The target is a tautomerase from Bacteroidota.

Target sequence: MPLVRIDVIEGRSDKELTLLADTIQEVLIETFAAPELDRYQVIHEHRKGLIKALDTGLGYKRTDQLVLLQITHQGRNRQQKEKMYAAMSQKLEKIGISPTDLIISLIENNKEDWSFGLGRAQFLTGEL

Starting minibinder sequence: GPSEEAEEKFFYYREKARALISAARLAQIEAAKARVRGMGGELSEAEQRRRIARRTQEIVARSSAILDAVLDDLRERYMQ

Co-folded model of the target and the binder:
């Protein structure tokens, strides 16, 4: 049940943004066991210069093709996370995003921290 | 770079391929769930969940490989 925040610098067409978001979702289906109907994505475009990203001294150069992913999830283990990082990098590279332009941060929460509508926590009601 | 027409065809066919793969995954996973649950009197709920998860992973892996191959072909045809 991942929720994805996709932060990018402006310049991509709507079709390119759809390709980006679809590719990200494909990786989550493959590596995070995301159900086919569980797609929750918000795409944020920023003017040039409004994402401040250095490299923590690792020697990586960022470009305006930077993609910052924040993914909220319900308990994926270390192996799933490592596979996801690798697959995300590989698939995004195939659509023109350098591995050094991809930054991923994960936030883990619990089933009770989700409400999908109607003012209910569907994992607690038994609906999910 | 590719022409505007070639890019439009790439995005169009990619969207169609992805939609077909998504529909196929849903159908195959639902069929697998029905088969395992048809054995429900013989299997615990935990064993049913494990079998469904295993089969789901197999379906996803195979379909993702097909989608990757289709996308590679589309890039070769339209984005060179």
């Amino acid at each position: 049940m991942p929720l994805v925040r996709i932060d990018v610098i402006e310049g991509r067409s709507d079709k390119e943004l759809t390709l980006l978001a679809d590719t990200i979702q494909e990786v989550l289906i493959e590596t995070f066991a995301a159900p086919e109907l569980d797609r929750y994505q918000v795409i944020h475009e920023h003017r040039k210069g409004l994402i401040k990203a250095l490299d923590t001294g690792l020697g990586y150069k960022r470009t305006d093709q930077l993609v910052l992913l924040q993914i909220t999830h319900q308990g994926r283990n270390r192996q799933q996370k490592e596979k996801m990082y690798a697959a995300m990098s590989q698939k995004l590279e195939k659509i023109g995003i350098s591995p050094t332009d991809l930054i991923i941060s994960l936030i883990e929460n619990n089933k009770e921290d989700w409400s999908f509508g109607l003012g209910r926590a569907q994992f607690l009601t038994g609906e999910l | 770079g590719p022409s505007e027409e070639a890019e439009e065809k790439f995005f169009y066919y990619r969207e169609k391929a992805r939609a077909l793969i998504s529909a196929a995954r849903l159908a195959q996973i639902e069929a697998a769930k029905a088969r395992v649950r048809g054995m429900g009197g013989e299997l615990s709920e935990a064993e049913q969940r494990r079998r469904i998860a295993r089969r789901t992973q197999e379906i996803v892996a195979r379909s993702s490989a097909i989608l990757d191959a289709v996308l590679d072909d589309l890039r070769e045809r339209y984005m060179q």

All structures and effects of sequence changes described here are computed predictions, not measurements.

Relative to the starting design, S22T+L67R is predicted to bind far worse. At the start, Ser22 on the binder's first helix hydrogen-bonds to target Glu36, and Leu67 on its second helix rests against target Glu26. The variant adds a methyl branch to the first residue and a positive charge to the second. Arginine might seem a natural neighbour for glutamate, but no reliable binding arrangement emerges, so there are no new contacts to explain the loss. The starting design remains the incumbent, the best so far.

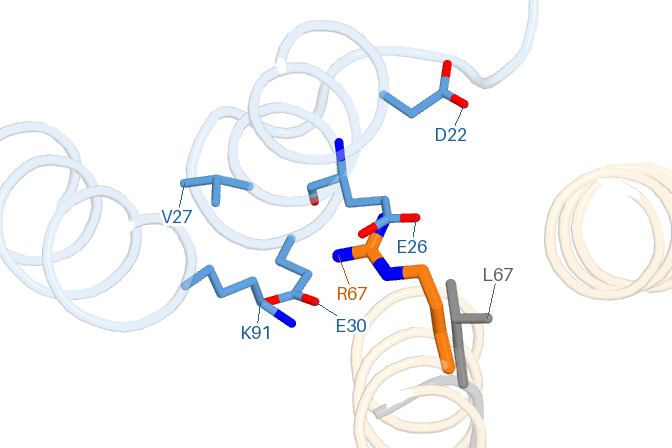
L67R overlaid on the earlier pose near target Glu26, Glu30 and Lys91, with the old side chain gray, the new one orange and target residues blue. Dashes in these pictures mark polar contacts in a single prediction; the description keeps to bonds found in a majority of the models.

For S22T+T56R, the affinity prediction is an improvement over the incumbent. Thr56, on the binder's second helix, has no lasting contact, whereas arginine there hydrogen-bonds to the backbone of target Ile29 and Ala34. Binder Gln57 also gains a bond to the backbone of target Glu30, while binder Thr22 gives up the serine's hold on target Glu36. The long arginine plausibly supplies an anchor beyond threonine's reach, though this comparison does not separate the substitutions. Both are carried forward.

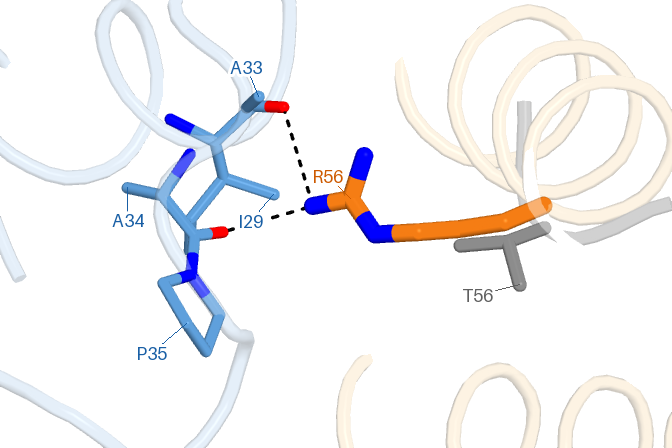
T56R with target Ile29, Ala33, Ala34 and Pro35.

The modelled affinity of V60E, set against the new incumbent, comes out far behind. Val60, on the binder's second helix, sits against target Ile29 and Glu30, and with glutamate there the complex has no dependable geometry. The likely trouble is that a small hydrophobic contact becomes a carboxylate, costly to shield from water and repelled by the target's own glutamate.

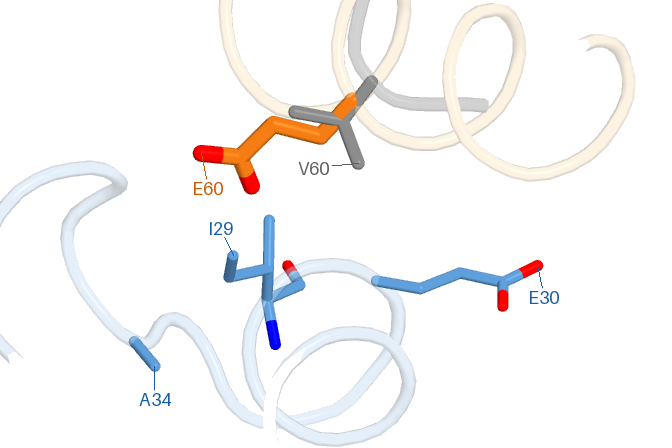
V60E placed on the earlier pose beside target Ile29, Glu30 and Ala34.

R25W+L67Y is predicted to weaken binding greatly. In the incumbent, Arg25 on the binder's first helix forms a salt bridge with target Glu26, having switched from target Glu36 in the starting design, and binder Leu67 touches that same Glu26. The variant cannot be placed with confidence. Two bulky aromatics would remove the charge pairing and might crowd the glutamate.

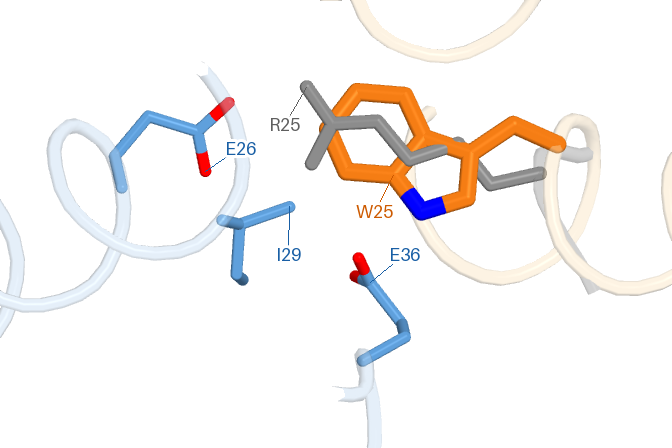
R25W superimposed on the earlier pose, with target Glu26, Ile29 and Glu36.

Compared with the incumbent, R25A+Q57F is expected to bind far worse. Alanine cannot maintain binder Arg25's salt bridge to target Glu26, and the phenylalanine side chain cannot donate a hydrogen bond to the backbone of target Glu30, the partner of binder Gln57. No convincing complex forms, and either substitution could be responsible.

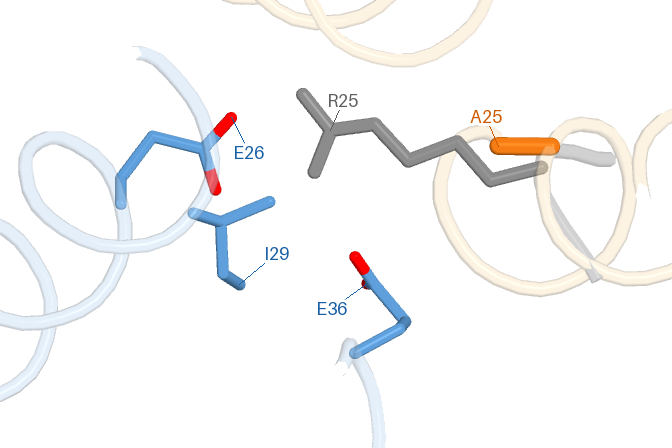
R25A on the earlier pose, near target Glu26, Ile29 and Glu36.

For R18N+R25K, the computed affinity shows a steep decline. Arg18, on the binder's first helix, makes salt bridges to target Asp22 and Glu26, and binder Arg25 shares the latter. Asparagine is shorter and neutral, while lysine keeps the charge but lacks arginine's broad hydrogen-bonding head. The variant's placement is uncertain, perhaps because its grip on these acids loosens at two points.

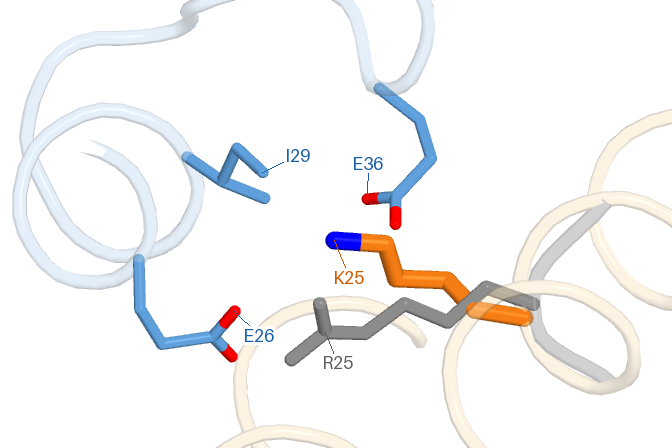
R25K laid over the earlier pose, with target Glu26, Ile29 and Glu36.

The predicted affinity of F11V+L26Y falls far behind the incumbent's. Both positions make hydrophobic contacts from the binder's first helix, Phe11 with target Lys15 and Leu19, and Leu26 with target Leu37. Valine may be too short at one end of the interface, or tyrosine too large at the other. Without a trustworthy structure, the two possibilities stay open.

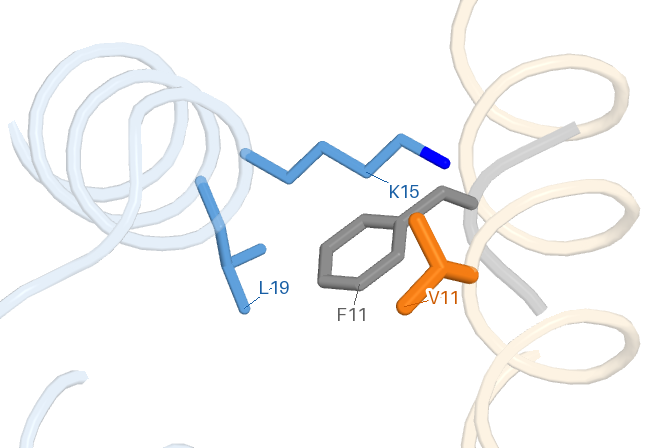
F11V beside target Lys15 and Leu19.

In the calculations, F11E+R25K weakens binding sharply and leaves no well-defined complex. Glutamate could in principle pair with target Lys15, but it sacrifices the ring that covers that residue and target Leu19. Lysine again alters the binder's salt bridge to target Glu26, so the loss cannot be assigned to the missing ring alone.

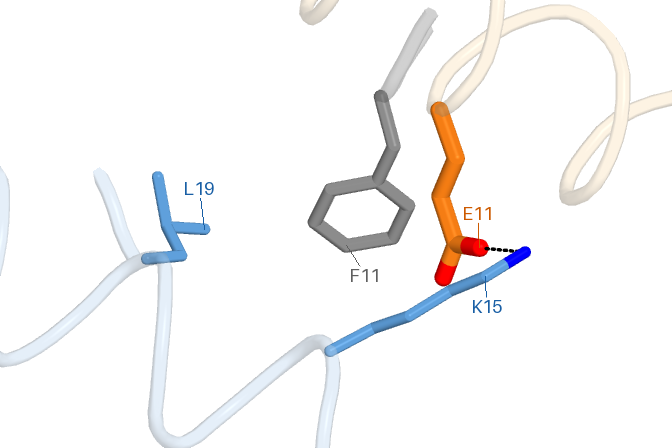
F11E with target Lys15 and Leu19.

Relative to the incumbent, L26Q+R56T is predicted to bind far worse. Glutamine puts a polar amide where binder Leu26 meets target Leu37, and threonine withdraws binder Arg56 from the backbone of target Ile29 and Ala34. The binder finds no settled position, plausibly because both substitutions weaken its hold around the same target loop.

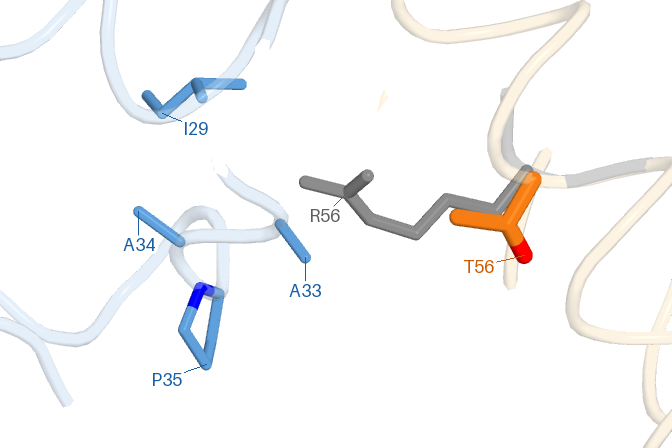
R56T overlaid on the earlier pose by target Ile29, Ala33, Ala34 and Pro35.

The affinity prediction for R14P+R18N is a large decline. Binder Arg14 lies against target Leu19 and, like binder Arg18, forms a salt bridge with target Asp22. Both positive charges disappear, and proline, lacking a backbone amide hydrogen, may also distort the first helix. The resulting model is too uncertain to show which matters more.

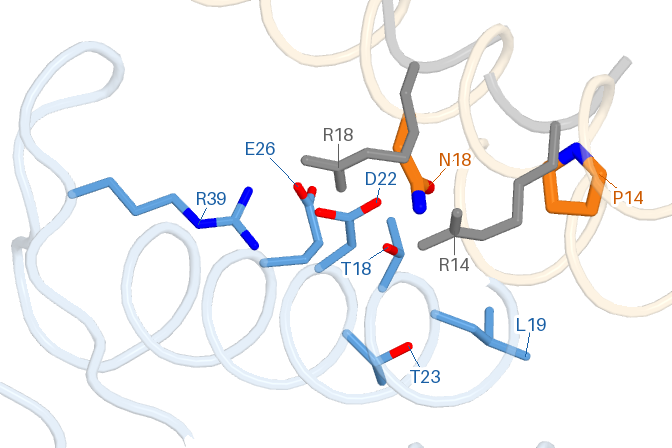
R14P+R18N on the earlier pose, with target Leu19, Asp22, Glu26 and Arg39.

Set against the incumbent, F11K+D68I comes out far behind in modelled affinity. Lysine replaces the binder's aromatic contact with a positive charge near target Lys15. On the binder's second helix, isoleucine removes the salt bridge from Asp68 to target Lys91. Both look chemically unfavorable, though there is no reliable complex in which to check.

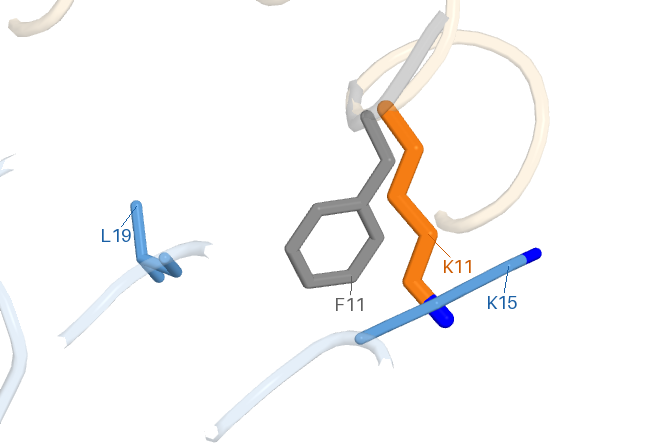
F11K placed on the earlier pose near target Lys15 and Leu19.

T22S+D68G is computed to weaken binding greatly, with no clear binding geometry. Binder Thr22 has no persistent contact, and serine merely restores the starting residue. Suspicion therefore leans toward glycine, which removes the binder's salt bridge to target Lys91 and tends to destabilize helices, but the pair does not prove it.

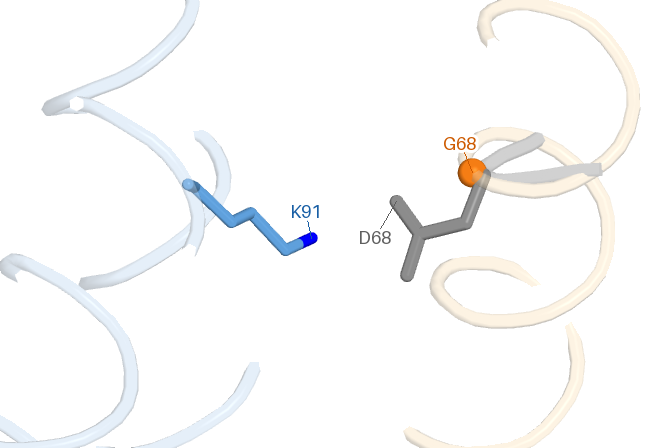
D68G superimposed on the earlier pose beside target Lys91.

Compared with the incumbent, R18Y is expected to bind better. Binder Arg18 pairs with target Asp22 and Glu26, but it also sits close to the positive target Arg39. Tyrosine lies against both acids and hydrogen-bonds to Glu26, so it seems to keep a useful polar contact while relieving the repulsion. Elsewhere, binder Phe11 gains contact with target Glu16 and binder Arg56 with target Glu36, while binder Gln57 loses its backbone bond. Salt bridges can apparently be worth trading away when a like charge stands nearby. R18Y is carried forward.

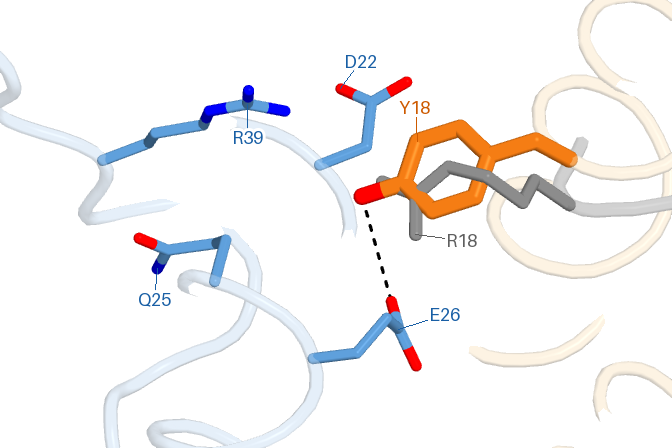
R18Y among target Asp22, Gln25, Glu26 and Arg39.

For V60M+D68L, predicted affinity drops far below that of the new incumbent. Methionine is hydrophobic like binder Val60 but longer, and may fit poorly against target Ile29 and Glu30. Leucine suits a helix yet cannot replace binder Asp68's salt bridge to target Lys91. No credible arrangement emerges to distinguish these explanations.

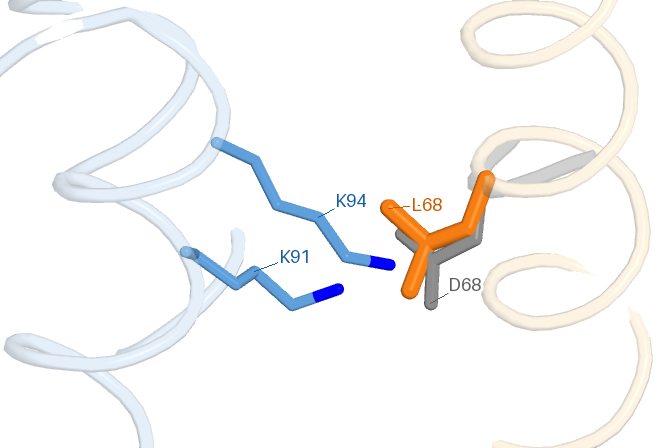
D68L laid over the earlier pose, with target Lys91 and Lys94.

The computed affinity of Y18R+R56T comes out behind the incumbent's. Binder Arg18 regains its salt bridge to target Asp22, along with its proximity to target Arg39, and binder Thr56 loses the arginine's backbone bonds and salt bridge to target Glu36. Binder Arg25 takes up that glutamate, but binder Leu26 and Ile29 lose contact with target Leu37 and Glu36, respectively. This variant is simply the starting design plus S22T, and it still has a defined interface. The earlier L26Q+R56T variant differs from it only by binder Gln26 and has none, which suggests that the glutamine carries a cost of its own.

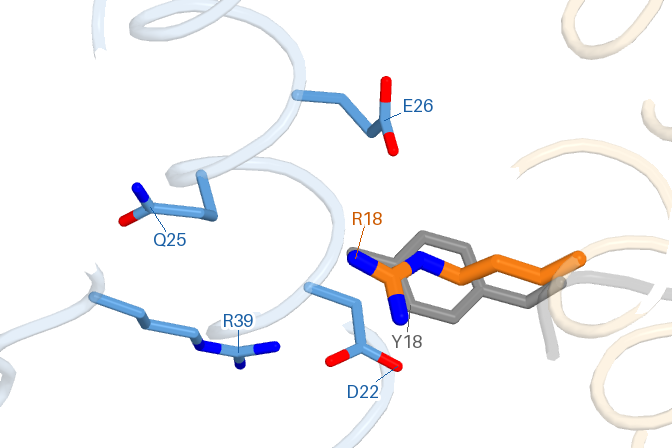
Y18R with target Asp22, Gln25, Glu26 and Arg39.

Y18I+L26F is predicted to weaken binding greatly. Binder Ile18 only grazes target Asp22 and loses the tyrosine's packing and hydrogen bond with target Glu26. Binder Phe26 still meets target Leu37, as leucine does. Meanwhile, binder Arg25 gains contact with target Ile29, and binder Phe11 slips off target Glu16. The contacts point mainly to the lost tyrosine, although the larger phenylalanine may contribute.

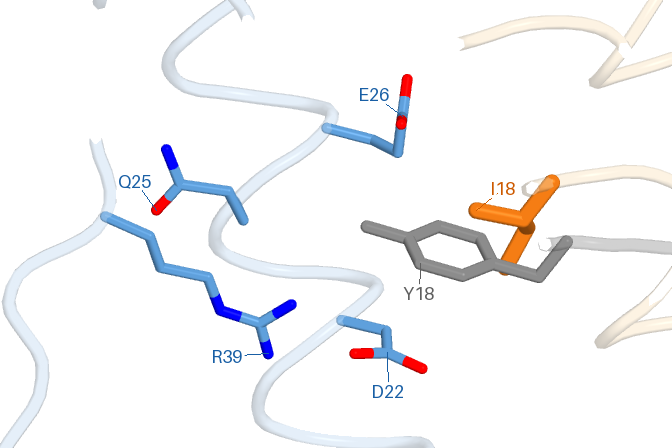
Y18I near target Asp22, Gln25, Glu26 and Arg39.

Relative to the incumbent, R14Y+L67R is predicted to bind better. Binder Tyr14 keeps the contact with target Leu19 and exchanges the salt bridge to target Asp22 for packing and a hydrogen bond. Binder Arg67 retains leucine's contact with target Glu26 and also reaches target Thr23, touching it and hydrogen-bonding to it. Binder Arg25 settles against target Ile29, and binder Ser64 bonds to target Lys91. In return, binder Leu26, Arg56 and Arg75 lose packing against target Leu37, Glu36 and Lys94, respectively.

Both substitutions are carried forward, and neither can take sole credit. L67R also appears in the very first variant, so its effect seems to depend on its surroundings, which now include binder Tyr14, Tyr18 and Arg56.

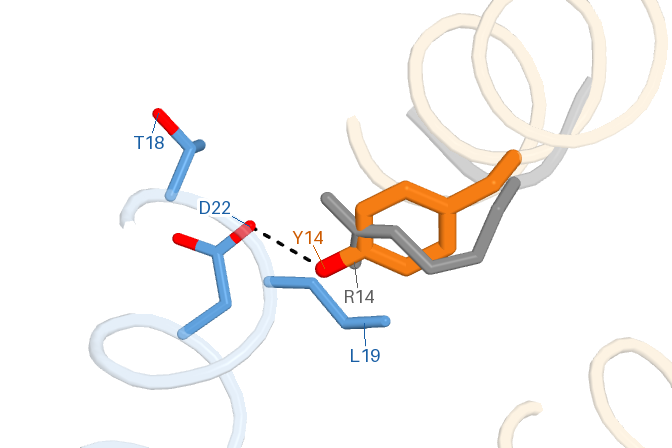
R14Y beside target Thr18, Leu19 and Asp22.

For R67K+D68T, the affinity prediction is a decline from the incumbent. Binder Lys67 forms a salt bridge with target Glu26 but lets go of target Thr23. Binder Thr68 replaces the salt bridge to target Lys91 with a hydrogen bond and touches target Lys94. Binder Ser64 gains a bond to target Glu26, while binder Tyr18 loses its hold on that residue and binder Arg25 leaves target Ile29. One reading is that the new partners draw the glutamate away from the tyrosine, though the lost charge pair could matter as much. Neither substitution is kept.

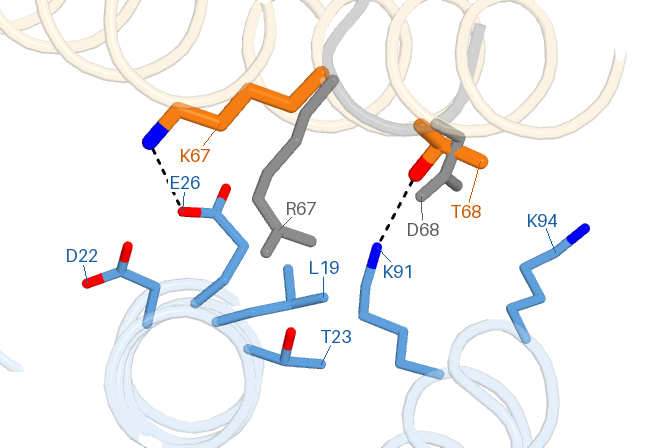
R67K+D68T with target Thr23, Glu26, Lys91 and Lys94.

The best design overall carries R14Y+R18Y+S22T+T56R+L67R. It is predicted to bind far better than the start, and its interface is modelled with confidence.

Final sequence: GPSEEAEEKFFYYYEKAYALITAARLAQIEAAKARVRGMGGELSEAEQRRRIARRRQEIVARSSAIRDAVLDDLRERYMQ

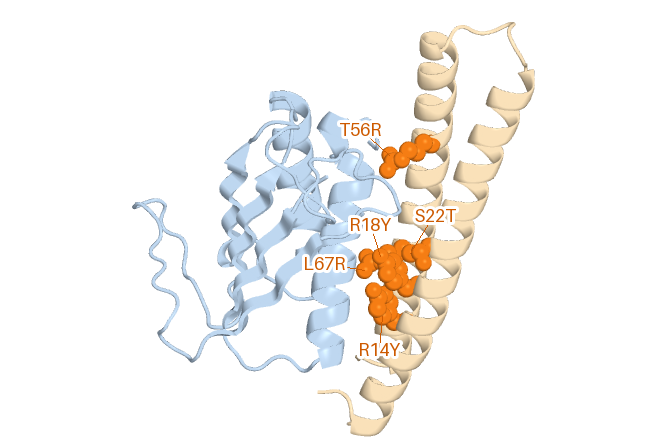
The whole final complex, with the target pale blue, the binder pale orange and side chains that differ from the start as orange spheres.

The predictions favor a binder whose first helix lays aromatic rings along the target's largely acidic helix. Binder Phe11 covers target Lys15, Glu16 and Leu19, while binder Tyr14 and Tyr18 combine packing with hydrogen bonds to target Asp22 and Glu26. Tyrosine at binder position 18 has the clearest support, since it improves predicted binding by itself. Binder Arg25 adds a salt bridge to target Glu26, and every variant replacing it fares much worse, although always with a second substitution present.

On the binder's second helix, the favored pattern is a long hydrogen-bond donor, Arg56, reaching the target's backbone at Ile29 and Ala34 and its side chain at Glu36, followed by a compact hydrophobic Val60 against target Ile29 and Glu30. Further along, the small, polar binder Ser64 links target Glu30 and Lys91, binder Arg67 reaches target Thr23 in this background, and binder Asp68 supplies a negative charge for target Lys91.

The predictions argue most directly against glutamate at binder position 60. With the weaker evidence of paired substitutions, they also discourage small or charged residues at 11, proline at 14, shorter side chains at 18, glutamine at 26, and giving up the arginine at 56 or the acid at 68. Positive charge is not automatically favored on this acidic surface: near target Arg39, a neutral ring that can both pack and hydrogen-bond is predicted to serve better.